The target's N-terminal methionine is the most distinctive residue of this site, offering both a flexible, greasy side chain and the exposed backbone of a chain end. It belongs to a PqqD family protein from Neptunomonas (possibly one domain of it), and the binder was an antibody Fv. All structures and binding effects here were computed, not measured, and may be mistaken.

Target: MKHYQTAIKLDDFLVAEFDYSVILHHVFSDKVLLVSSSVLSALQKLEQNVLYSVDQLTSLLNDSSDGQVDAVIKTMISEGLLK

Starting design: VH: EVQLVQSGAEVKKPGASVKVSCKASGYTITKYDMYWVRQAPGQGLEWIGEIIALLDETNFNEKFKSRATLTVDTSTSTAYLELSSLRSEDTAVYYCARDGPNTYWGQGTLVTVSS VL: DIQMTQSPSSLSASVGDRVTITCKASQNINNLLAWFQQKPGKAPKGLIYSATSLQSGVPSRFSGSGSGTDFTLTISSLQPEDFATYYCQQIYGEEGTFGQGTKVEIK

This is the structural model for those sequences.
């Protein structure tokens, strides 16, 4: 049954934060992502090598302040930050 | 209170299709994954597949992949299993179940396939 | 594809007995194992999640143990309402595979 884990270590990114957006630069691949501050906050809450179900992700990330936890999860999957 | 209420019993002929509904209440249907299980008379539990309603994605037991369809209508909080090309060995009670820390089960839907 | 093997397939016991049922996974599934109880003509009922955690409303005489490949359900003092079939389910793999079941009967 479907579980998710971090695909890339947050420590492998250079992070540049702006008012409501974040640039993540992956130092090994030079991949650059533009994401929301909520996505950065979510990545900081997730542990490496831990498997999360959808309900665990939703519960863990629920205090992301914009009430957009579903969108945050979908963005992390589509950008390759969760697998 | 979490509840899963399934549609009523069905009698089908071989080659037909059946669509079983599962109405969820007491939670937001996209927050938890739902899976389907069947039990033939006198047999154990057989996992059919799951739907990740948040992502509109499905996973199936390979046995059913070509004949089964799982959907969710979020506006009615209802999940559906459709099974096509029915055979007599598809005679079983079909259950929906919500995955999570606490698992909740529907009451079951008997599908009888006979000529 | 992950296979779950329950032991025994059936057992006979008396009220007050300690009952132990085991499940063995064909590969490591971490703690991603659940236990269910099913009585004839009824839907299954969840007992244990995450190998060891008791579901809400389940009596404390039920307990789960194990991780990796070897898991155990224990009923510390069997009650009349505990005569049923018990199933384990792994949720680590893409398919949520069940064990074949263990029938607990009155002696």
């Amino acid at each position: 049954m479907k579980h998710y884990q971090t695909a890339i270590k947050l420590d492998d990114f250079l992070v540049a934060e702006f008012d409501y957006s974040v640039i993540l630069h992956h130092v090994f691949s030079d991949k650059v992502l533009l994401v929301s501050s909520s996505v950065l906050s979510a990545l900081q809450k997730l542990e490496q090598n831990v498997l999360y179900s959808v309900d665990q992700l939703t519960s863990l990330l629920n205090d992301s302040s914009d009430g957009q936890v579903d969108a945050v999860i979908k963005t992390m999957i589509s950008e390759g930050l969760l697998k | 209170e979490v509840q899963l209420v399934q549609s009523g019993a069905e009698v089908k002929k071989p080659g037909a299709s059946v669509k079983v509904s599962c109405k969820a209440s007491g939670y937001t249907i996209t927050k938890y994954d739902m899976y389907w299980v069947r039990q033939a008379p006198g047999q154990g539990l057989e996992w059919i597949g799951e739907i990740i309603a948040l992502l509109d994605e499905t996973n199936f037991n390979e046995k059913f992949k070509s004949r089964a369809t799982l959907t969710v209508d979020t506006s009615t909080s209802t999940a559906y299993l459709e099974l096509s090309s029915l055979r007599s060995e598809d005679t079983a009670v079909y259950y929906c179940a919500r995955d999570g820390p606490n698992t909740y089960w529907g009451q079951g839907t008997l599908v009888t396939v006979s000529s | 594809d992950i296979q779950m093997t329950q032991s025994p397939s059936s057992l006979s016991a008396s009220v007050g007995d300690r009952v132990t049922i085991t499940c063995k996974a064909s590969q490591n599934i971490n703690n991603l194992l659940a236990w269910f109880q099913q009585k004839p003509g009824k839907a299954p009922k969840g007992l244990i999640y995450s190998a060891t955690s008791l579901q809400s409303g389940v009596p404390s005489r039920f307990s789960g143990s194990g991780s990796g490949t070897d898991f155990t359900l224990t009923i510390s003092s069997l009650q009349p309402e505990d005569f049923a079939t018990y199933y384990c389910q792994q949720i680590y793999g893409e398919e949520g595979t069940f064990g074949q079941g263990t029938k607990v009967e009155i002696k």

Numbering is sequential along each chain. Binder residues are marked HC (heavy chain) or LC (light chain), and unmarked residues are the target's. Initially, both chains gathered around Met1, while HC CDR1 and CDR2 lay against a helical surface spanning Val54 to Ile77.

The first variant changed HC aspartate 33 to tyrosine, LC glycine 93 to aspartate and LC glutamate 94 to aspartate. HC Asp33 had rested on Val54, and both LC residues had hydrogen bonded to Met1, backbone to backbone. Predicted binding was weaker. The pose shifted, HC Tyr33 lay on Met1 and LC Asp94 only grazed it. HC Tyr35 and HC Trp47 lost Met1, suggesting a disturbed fit around the terminus.

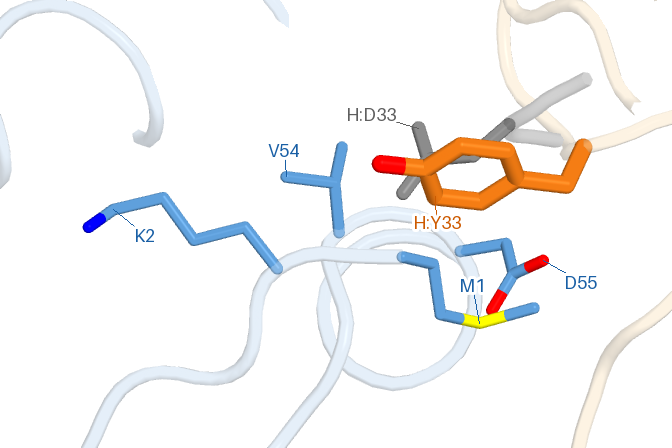
HC aspartate 33 to tyrosine near Met1, Lys2, Val54 and Asp55, with the old side chain gray, the new one orange and target residues blue. Each close-up shows one of several predicted models, with close polar atoms joined by dashes; a bond that most other predictions lack is treated as absent in the text.

Back on the starting design, HC aspartate 33 to tyrosine was combined with HC leucine 55 to phenylalanine and LC asparagine 30 to tyrosine. HC Leu55 had sat against Tyr4, Lys74 and Ile77, while LC Asn30 skimmed Leu51. Predicted affinity fell sharply. No reliable pose emerged, so crowding by the new rings was only a guess.

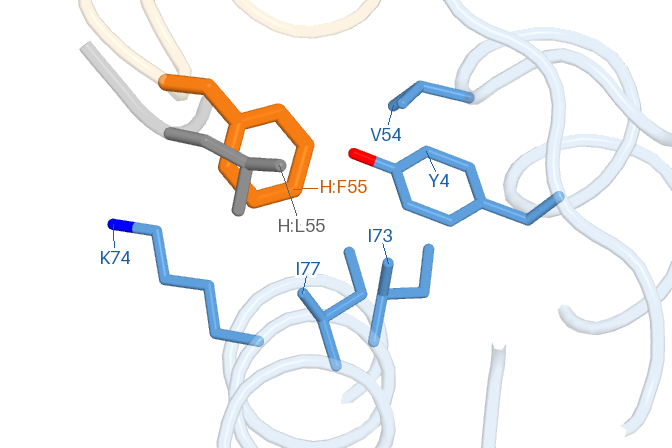
HC leucine 55 to phenylalanine near Tyr4, Ile73, Lys74 and Ile77.

Next came HC glycine 100 to tyrosine, HC proline 101 to asparagine and LC leucine 32 to tryptophan. The HC pair had brushed Asp55, and LC Leu32 had leaned on His3. Computed binding went far down, and the complex could not be placed with confidence. Replacing both glycine and proline may have reshaped the short HC CDR3.

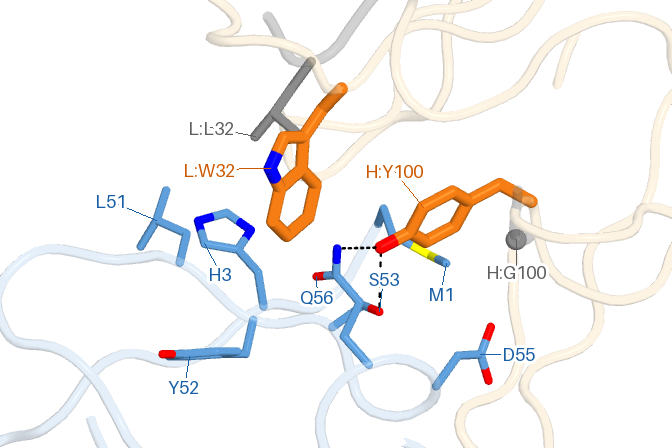
LC leucine 32 to tryptophan and HC glycine 100 to tyrosine near Met1, His3, Leu51 and Asp55.

Another variant took HC lysine 31 to aspartate, HC isoleucine 52 to leucine and HC leucine 54 to valine. The old residues had touched Thr58, Lys2 and the Val54/Asp70/Ile73 patch, respectively. Predicted binding was reduced. HC Asp31 kept Thr58 and HC Leu52 added Tyr4 and Val54, but HC Val54 retained only Asp70. Valine was probably too short to cover the hydrophobic part of that patch.

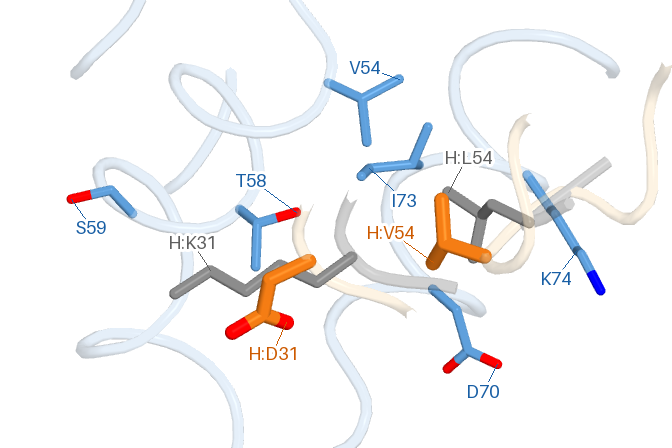
HC leucine 54 to valine and HC lysine 31 to aspartate near Val54, Thr58, Asp70 and Ile73.

HC leucine 54 to tyrosine probed the same patch, along with HC aspartate 33 to valine, beside Val54, and HC asparagine 59 to aspartate, at the fringe of Lys2. The set was predicted to weaken binding. HC Tyr54 kept the leucine's partners and HC Val33 added Asp55. However, HC Asp99 lost Met1, and LC Ile91 lost both its Met1 hydrogen bond and its packing on His3, which may have outweighed the gains.

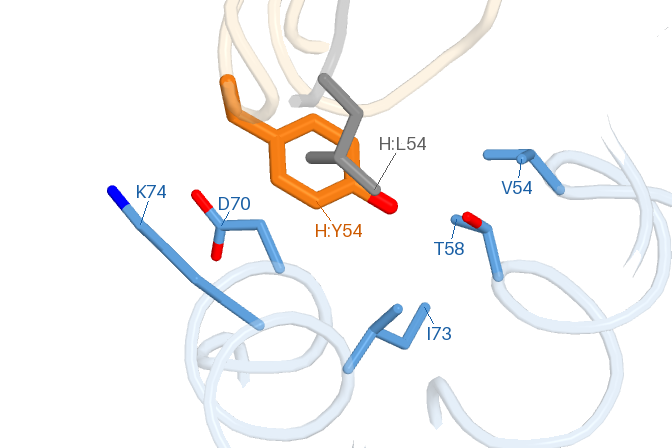
HC leucine 54 to tyrosine near Val54, Asp70, Ile73 and Lys74.

HC aspartate 33 to glutamate was tested alone, lengthening the acid that had rested on Val54. Predicted affinity rose, and this became the working design. HC Glu33 now lay against Met1, HC Ile52 picked up Val54, and HC Glu57 hydrogen bonded to Tyr4. The extra methylene apparently let the acid reach the terminus and left Val54 to a better-suited hydrophobic partner.

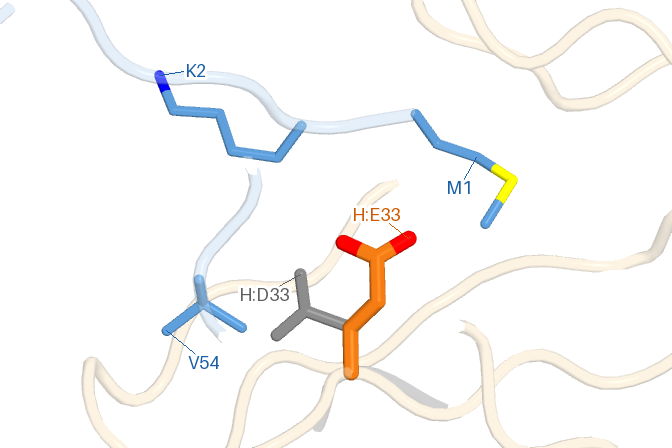
HC aspartate 33 to glutamate near Met1, Lys2 and Val54.

Onto that went HC lysine 31 to tyrosine, HC aspartate 99 to glutamate and LC glycine 93 to threonine. HC Lys31 had touched Thr58 and formed a salt bridge with Asp70. HC Asp99 had contacted Met1 while sitting near the like-charged Asp55, and LC Gly93 had bonded to Met1's backbone. Predicted binding was stronger, and all three were carried forward.

HC Tyr31 covered Thr58 and Val69 and made a backbone hydrogen bond with Asp55. The other two kept Met1, and HC Glu33 gained a bond to Lys2's backbone, though HC Tyr35, HC Trp47 and HC Glu50 stopped packing on Met1. Ring packing and relief of the charge repulsion could both have helped.

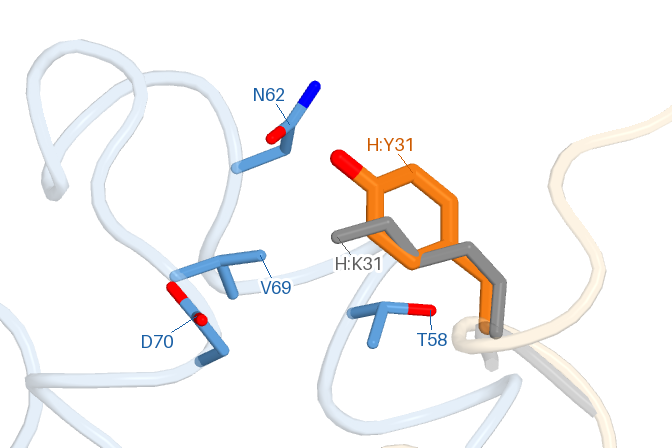
HC lysine 31 to tyrosine near Thr58, Asn62, Val69 and Asp70.

The following variant changed HC tyrosine 31 to glutamate, HC aspartate 56 to lysine, HC glutamate 99 to arginine and HC proline 101 to threonine. HC Tyr31 and HC Glu99 had held the contacts just described, HC Asp56 had no stable partner, and HC Pro101 had grazed Asp55. Computed binding went down. HC Arg99 still met Met1 and HC Thr101 bonded to Asp55, but HC Glu31 gave up Thr58 and Val69, a plausible cost of losing the ring.

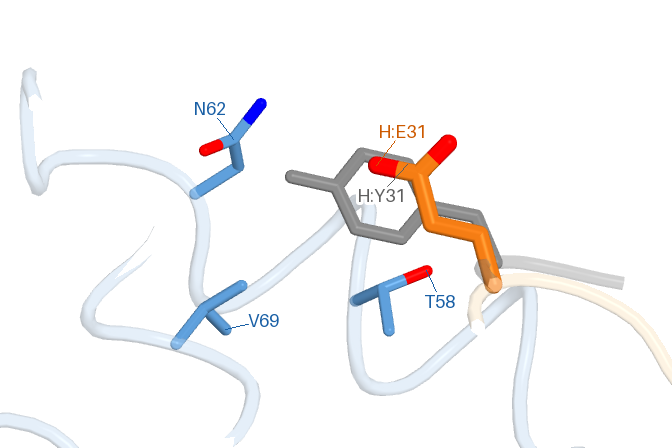
HC tyrosine 31 to glutamate near Thr58, Asn62 and Val69.

HC leucine 54 to valine returned with HC glutamate 57 to asparagine and LC isoleucine 91 to phenylalanine. HC Leu54 had covered Val54 and Asp70, HC Glu57 had paired with Lys2 and bonded to Tyr4, and LC Ile91 had pressed on Met1. Predicted binding was much weaker. With no trustworthy pose, the cause stayed open, although removing the charge facing Lys2 was one candidate.

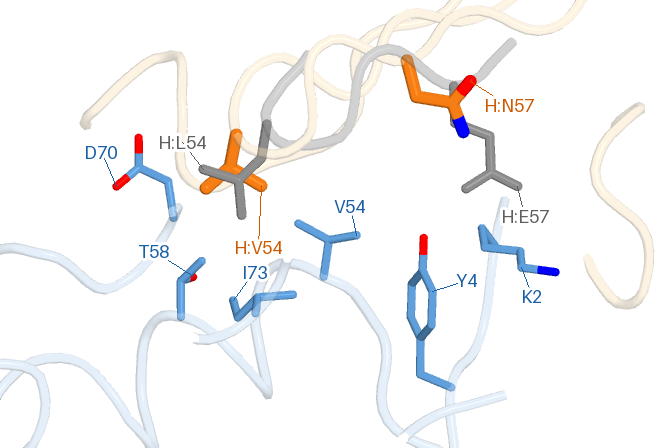
HC leucine 54 to valine and HC glutamate 57 to asparagine near Lys2, Tyr4, Val54 and Asp70.

LC leucine 32 to phenylalanine, on its own, replaced a residue that now only brushed His3. Predicted binding was essentially unchanged, so the working design stayed. The ring settled against His3 and Leu51, but the added contact brought no clear benefit.

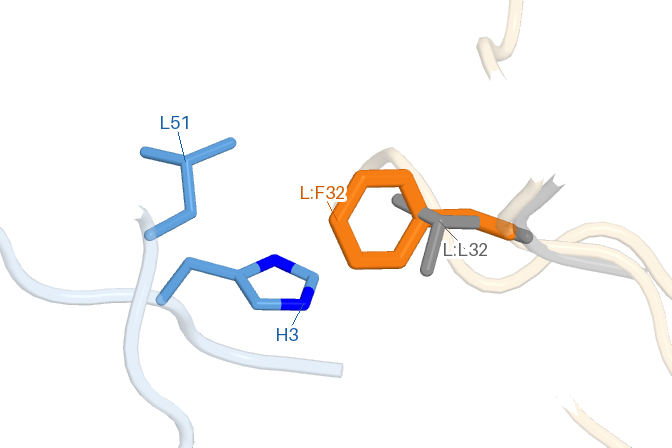
LC leucine 32 to phenylalanine near His3 and Leu51.

LC leucine 32 to tryptophan then accompanied HC leucine 55 to valine and LC threonine 93 to serine. HC Leu55 had spanned Tyr4, Ile73, Lys74 and Ile77, and LC Thr93 had bonded to Met1. Computed binding held about level, and nothing was kept. LC Trp32 reached His3 and Leu51, LC Ser93 preserved the backbone bond, and HC Val55 retained only Ile77. Gains and losses may have cancelled.

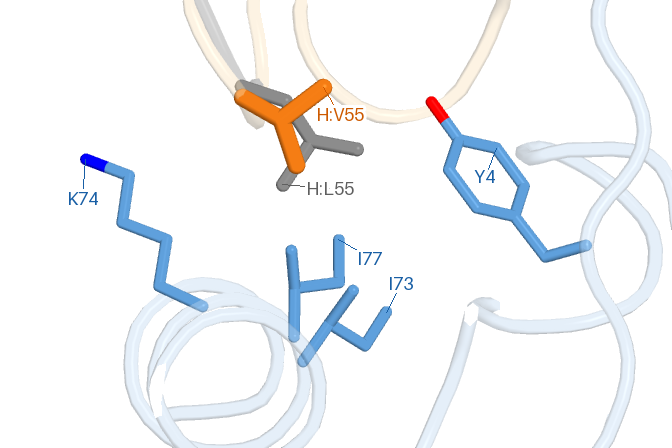
HC leucine 55 to valine near Tyr4, Ile73, Lys74 and Ile77.

HC tyrosine 31 to serine, LC leucine 32 to valine and LC threonine 93 to histidine altered the residues facing Thr58/Val69, His3 and Met1, respectively. Predicted affinity fell steeply. The backbone bonds survived, but HC Ser31 missed Val69, LC Val32 had no stable contact, and HC Glu57 lost its salt bridge with Lys2. Backbone bonds seemingly could not make up for those losses.

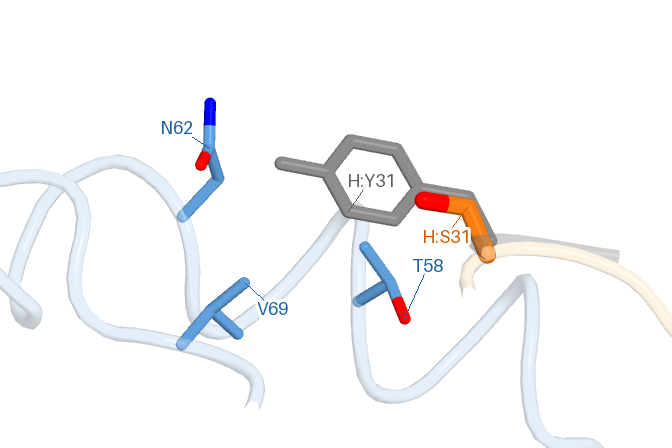
HC tyrosine 31 to serine near Thr58, Asn62 and Val69.

Next were HC tyrosine 32 to phenylalanine, HC glutamate 50 to threonine and HC aspartate 56 to glutamate. HC Tyr32 had rested on Asp55, HC Glu50 had skimmed Met1 and Lys2, and HC Asp56 had lacked a partner. Predicted binding was about the same, and the working design stood. HC Phe32 kept Asp55, suggesting the hydroxyl was dispensable. HC Glu57 lost Lys2 and HC Leu54 lost Val54, so the contacts did not explain the tie.

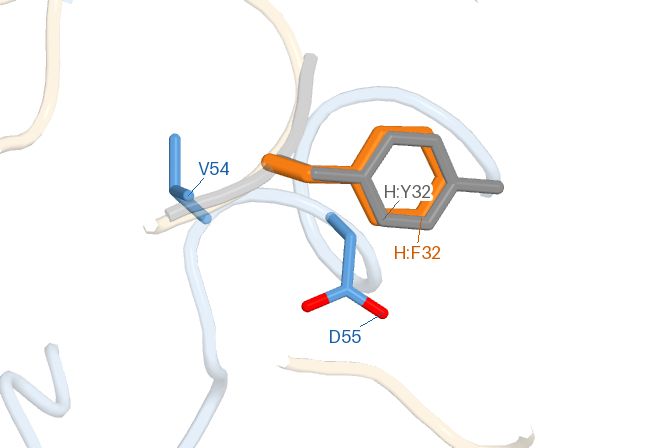
HC tyrosine 32 to phenylalanine near Val54 and Asp55.

Another combination took HC tyrosine 31 to aspartate, HC glutamate 33 to aspartate, HC leucine 54 to valine and LC leucine 32 to phenylalanine. These positions had faced Thr58/Val69, Met1/Lys2, Val54/Asp70 and His3, respectively. Computed binding dropped heavily, leaving no dependable pose. Since the LC mutation had been neutral alone, the shortened HC side chains were the likelier cause.

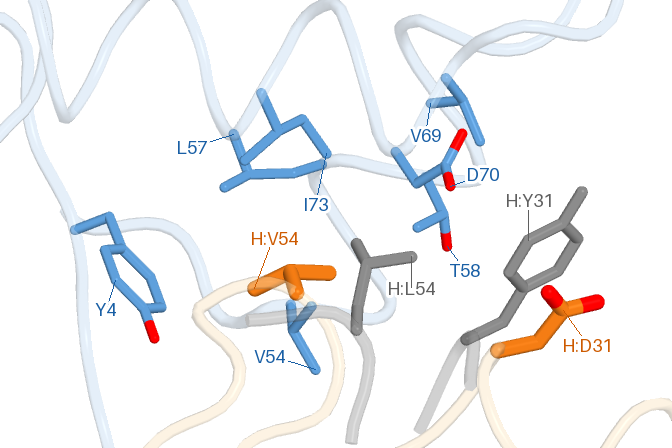
HC leucine 54 to valine and HC tyrosine 31 to aspartate, overlaid on the earlier design's pose, near Val54, Thr58, Val69 and Asp70.

HC glutamate 33 to aspartate was also tried with HC aspartate 56 to glutamate and HC proline 101 to tyrosine. HC Glu33 had engaged Met1 and Lys2, HC Asp56 had no steady contact, and HC Pro101 had grazed Asp55. Predicted binding was greatly reduced. HC Tyr101 found Gln56, but HC Asp33 fell back onto Val54, which HC Ile52 and HC Leu54 both lost. This fitted the idea that the longer acid mattered, without isolating it.

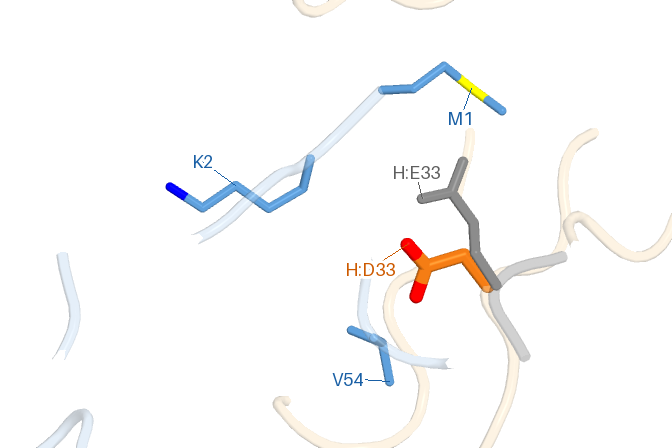
HC glutamate 33 to aspartate near Met1, Lys2 and Val54.

HC leucine 55 to methionine came with HC proline 101 to lysine, HC threonine 103 to valine and LC leucine 32 to phenylalanine. HC Leu55 had covered Tyr4, Ile73, Lys74 and Ile77, HC Pro101 and LC Leu32 had brushed Asp55 and His3, and HC Thr103 had no stable partner. Predicted binding was improved, and all four were kept.

HC Met55 held Tyr4, Ile73 and Ile77, while HC Lys101 only skimmed Asp55 and HC Val103 still had no partner. LC Phe32 met Met1, His3 and Leu51, and the backbones of LC Ile91 and LC Tyr92 bonded to His3. A snugger fit around the terminus may have helped, but the phenylalanine had not sufficed alone.

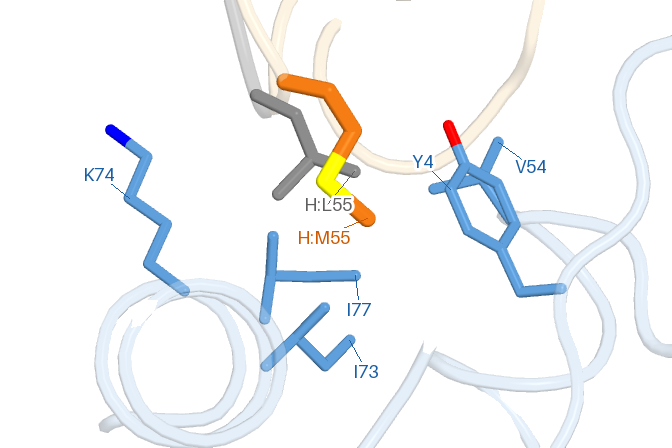
HC leucine 55 to methionine near Tyr4, Ile73, Lys74 and Ile77.

That variant was the best overall, with a confidently modelled interface and far stronger predicted binding than the start. It carried HC Tyr31, Glu33, Met55, Glu99, Lys101 and Val103, plus LC Phe32 and Thr93.

Final design: VH: EVQLVQSGAEVKKPGASVKVSCKASGYTITYYEMYWVRQAPGQGLEWIGEIIALMDETNFNEKFKSRATLTVDTSTSTAYLELSSLRSEDTAVYYCAREGKNVYWGQGTLVTVSS VL: DIQMTQSPSSLSASVGDRVTITCKASQNINNFLAWFQQKPGKAPKGLIYSATSLQSGVPSRFSGSGSGTDFTLTISSLQPEDFATYYCQQIYTEEGTFGQGTKVEIK

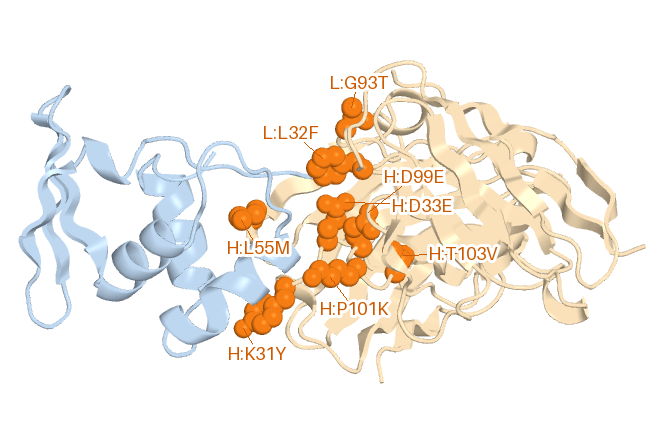
The final complex, with the target pale blue, the binder pale orange and side chains that differ from the start as orange spheres.

For this target, the predictions favored enclosing the N-terminus. That meant glutamates at HC 33 and HC 99 against Met1, LC Ile91 alongside, and LC CDR3 backbone bonds to Met1 and His3. Glutamates at HC 57 and LC 94 paired with Lys2, and a ring at LC 32 fitted over His3 and Leu51, though it gave no gain alone. On the helices, they favored tyrosine at HC 31 over Thr58 and Val69, isoleucine at HC 52 and leucine at HC 54 around Val54, and methionine or leucine at HC 55 against Tyr4, Ile73 and Ile77.

They disfavored aspartate in place of HC Glu33, small or acidic residues at HC 31, valine or tyrosine at HC 54, and tyrosines added to HC CDR3. Only the preference for glutamate at HC 33 was isolated by a single mutation, so the other warnings rested on combinations and were less certain.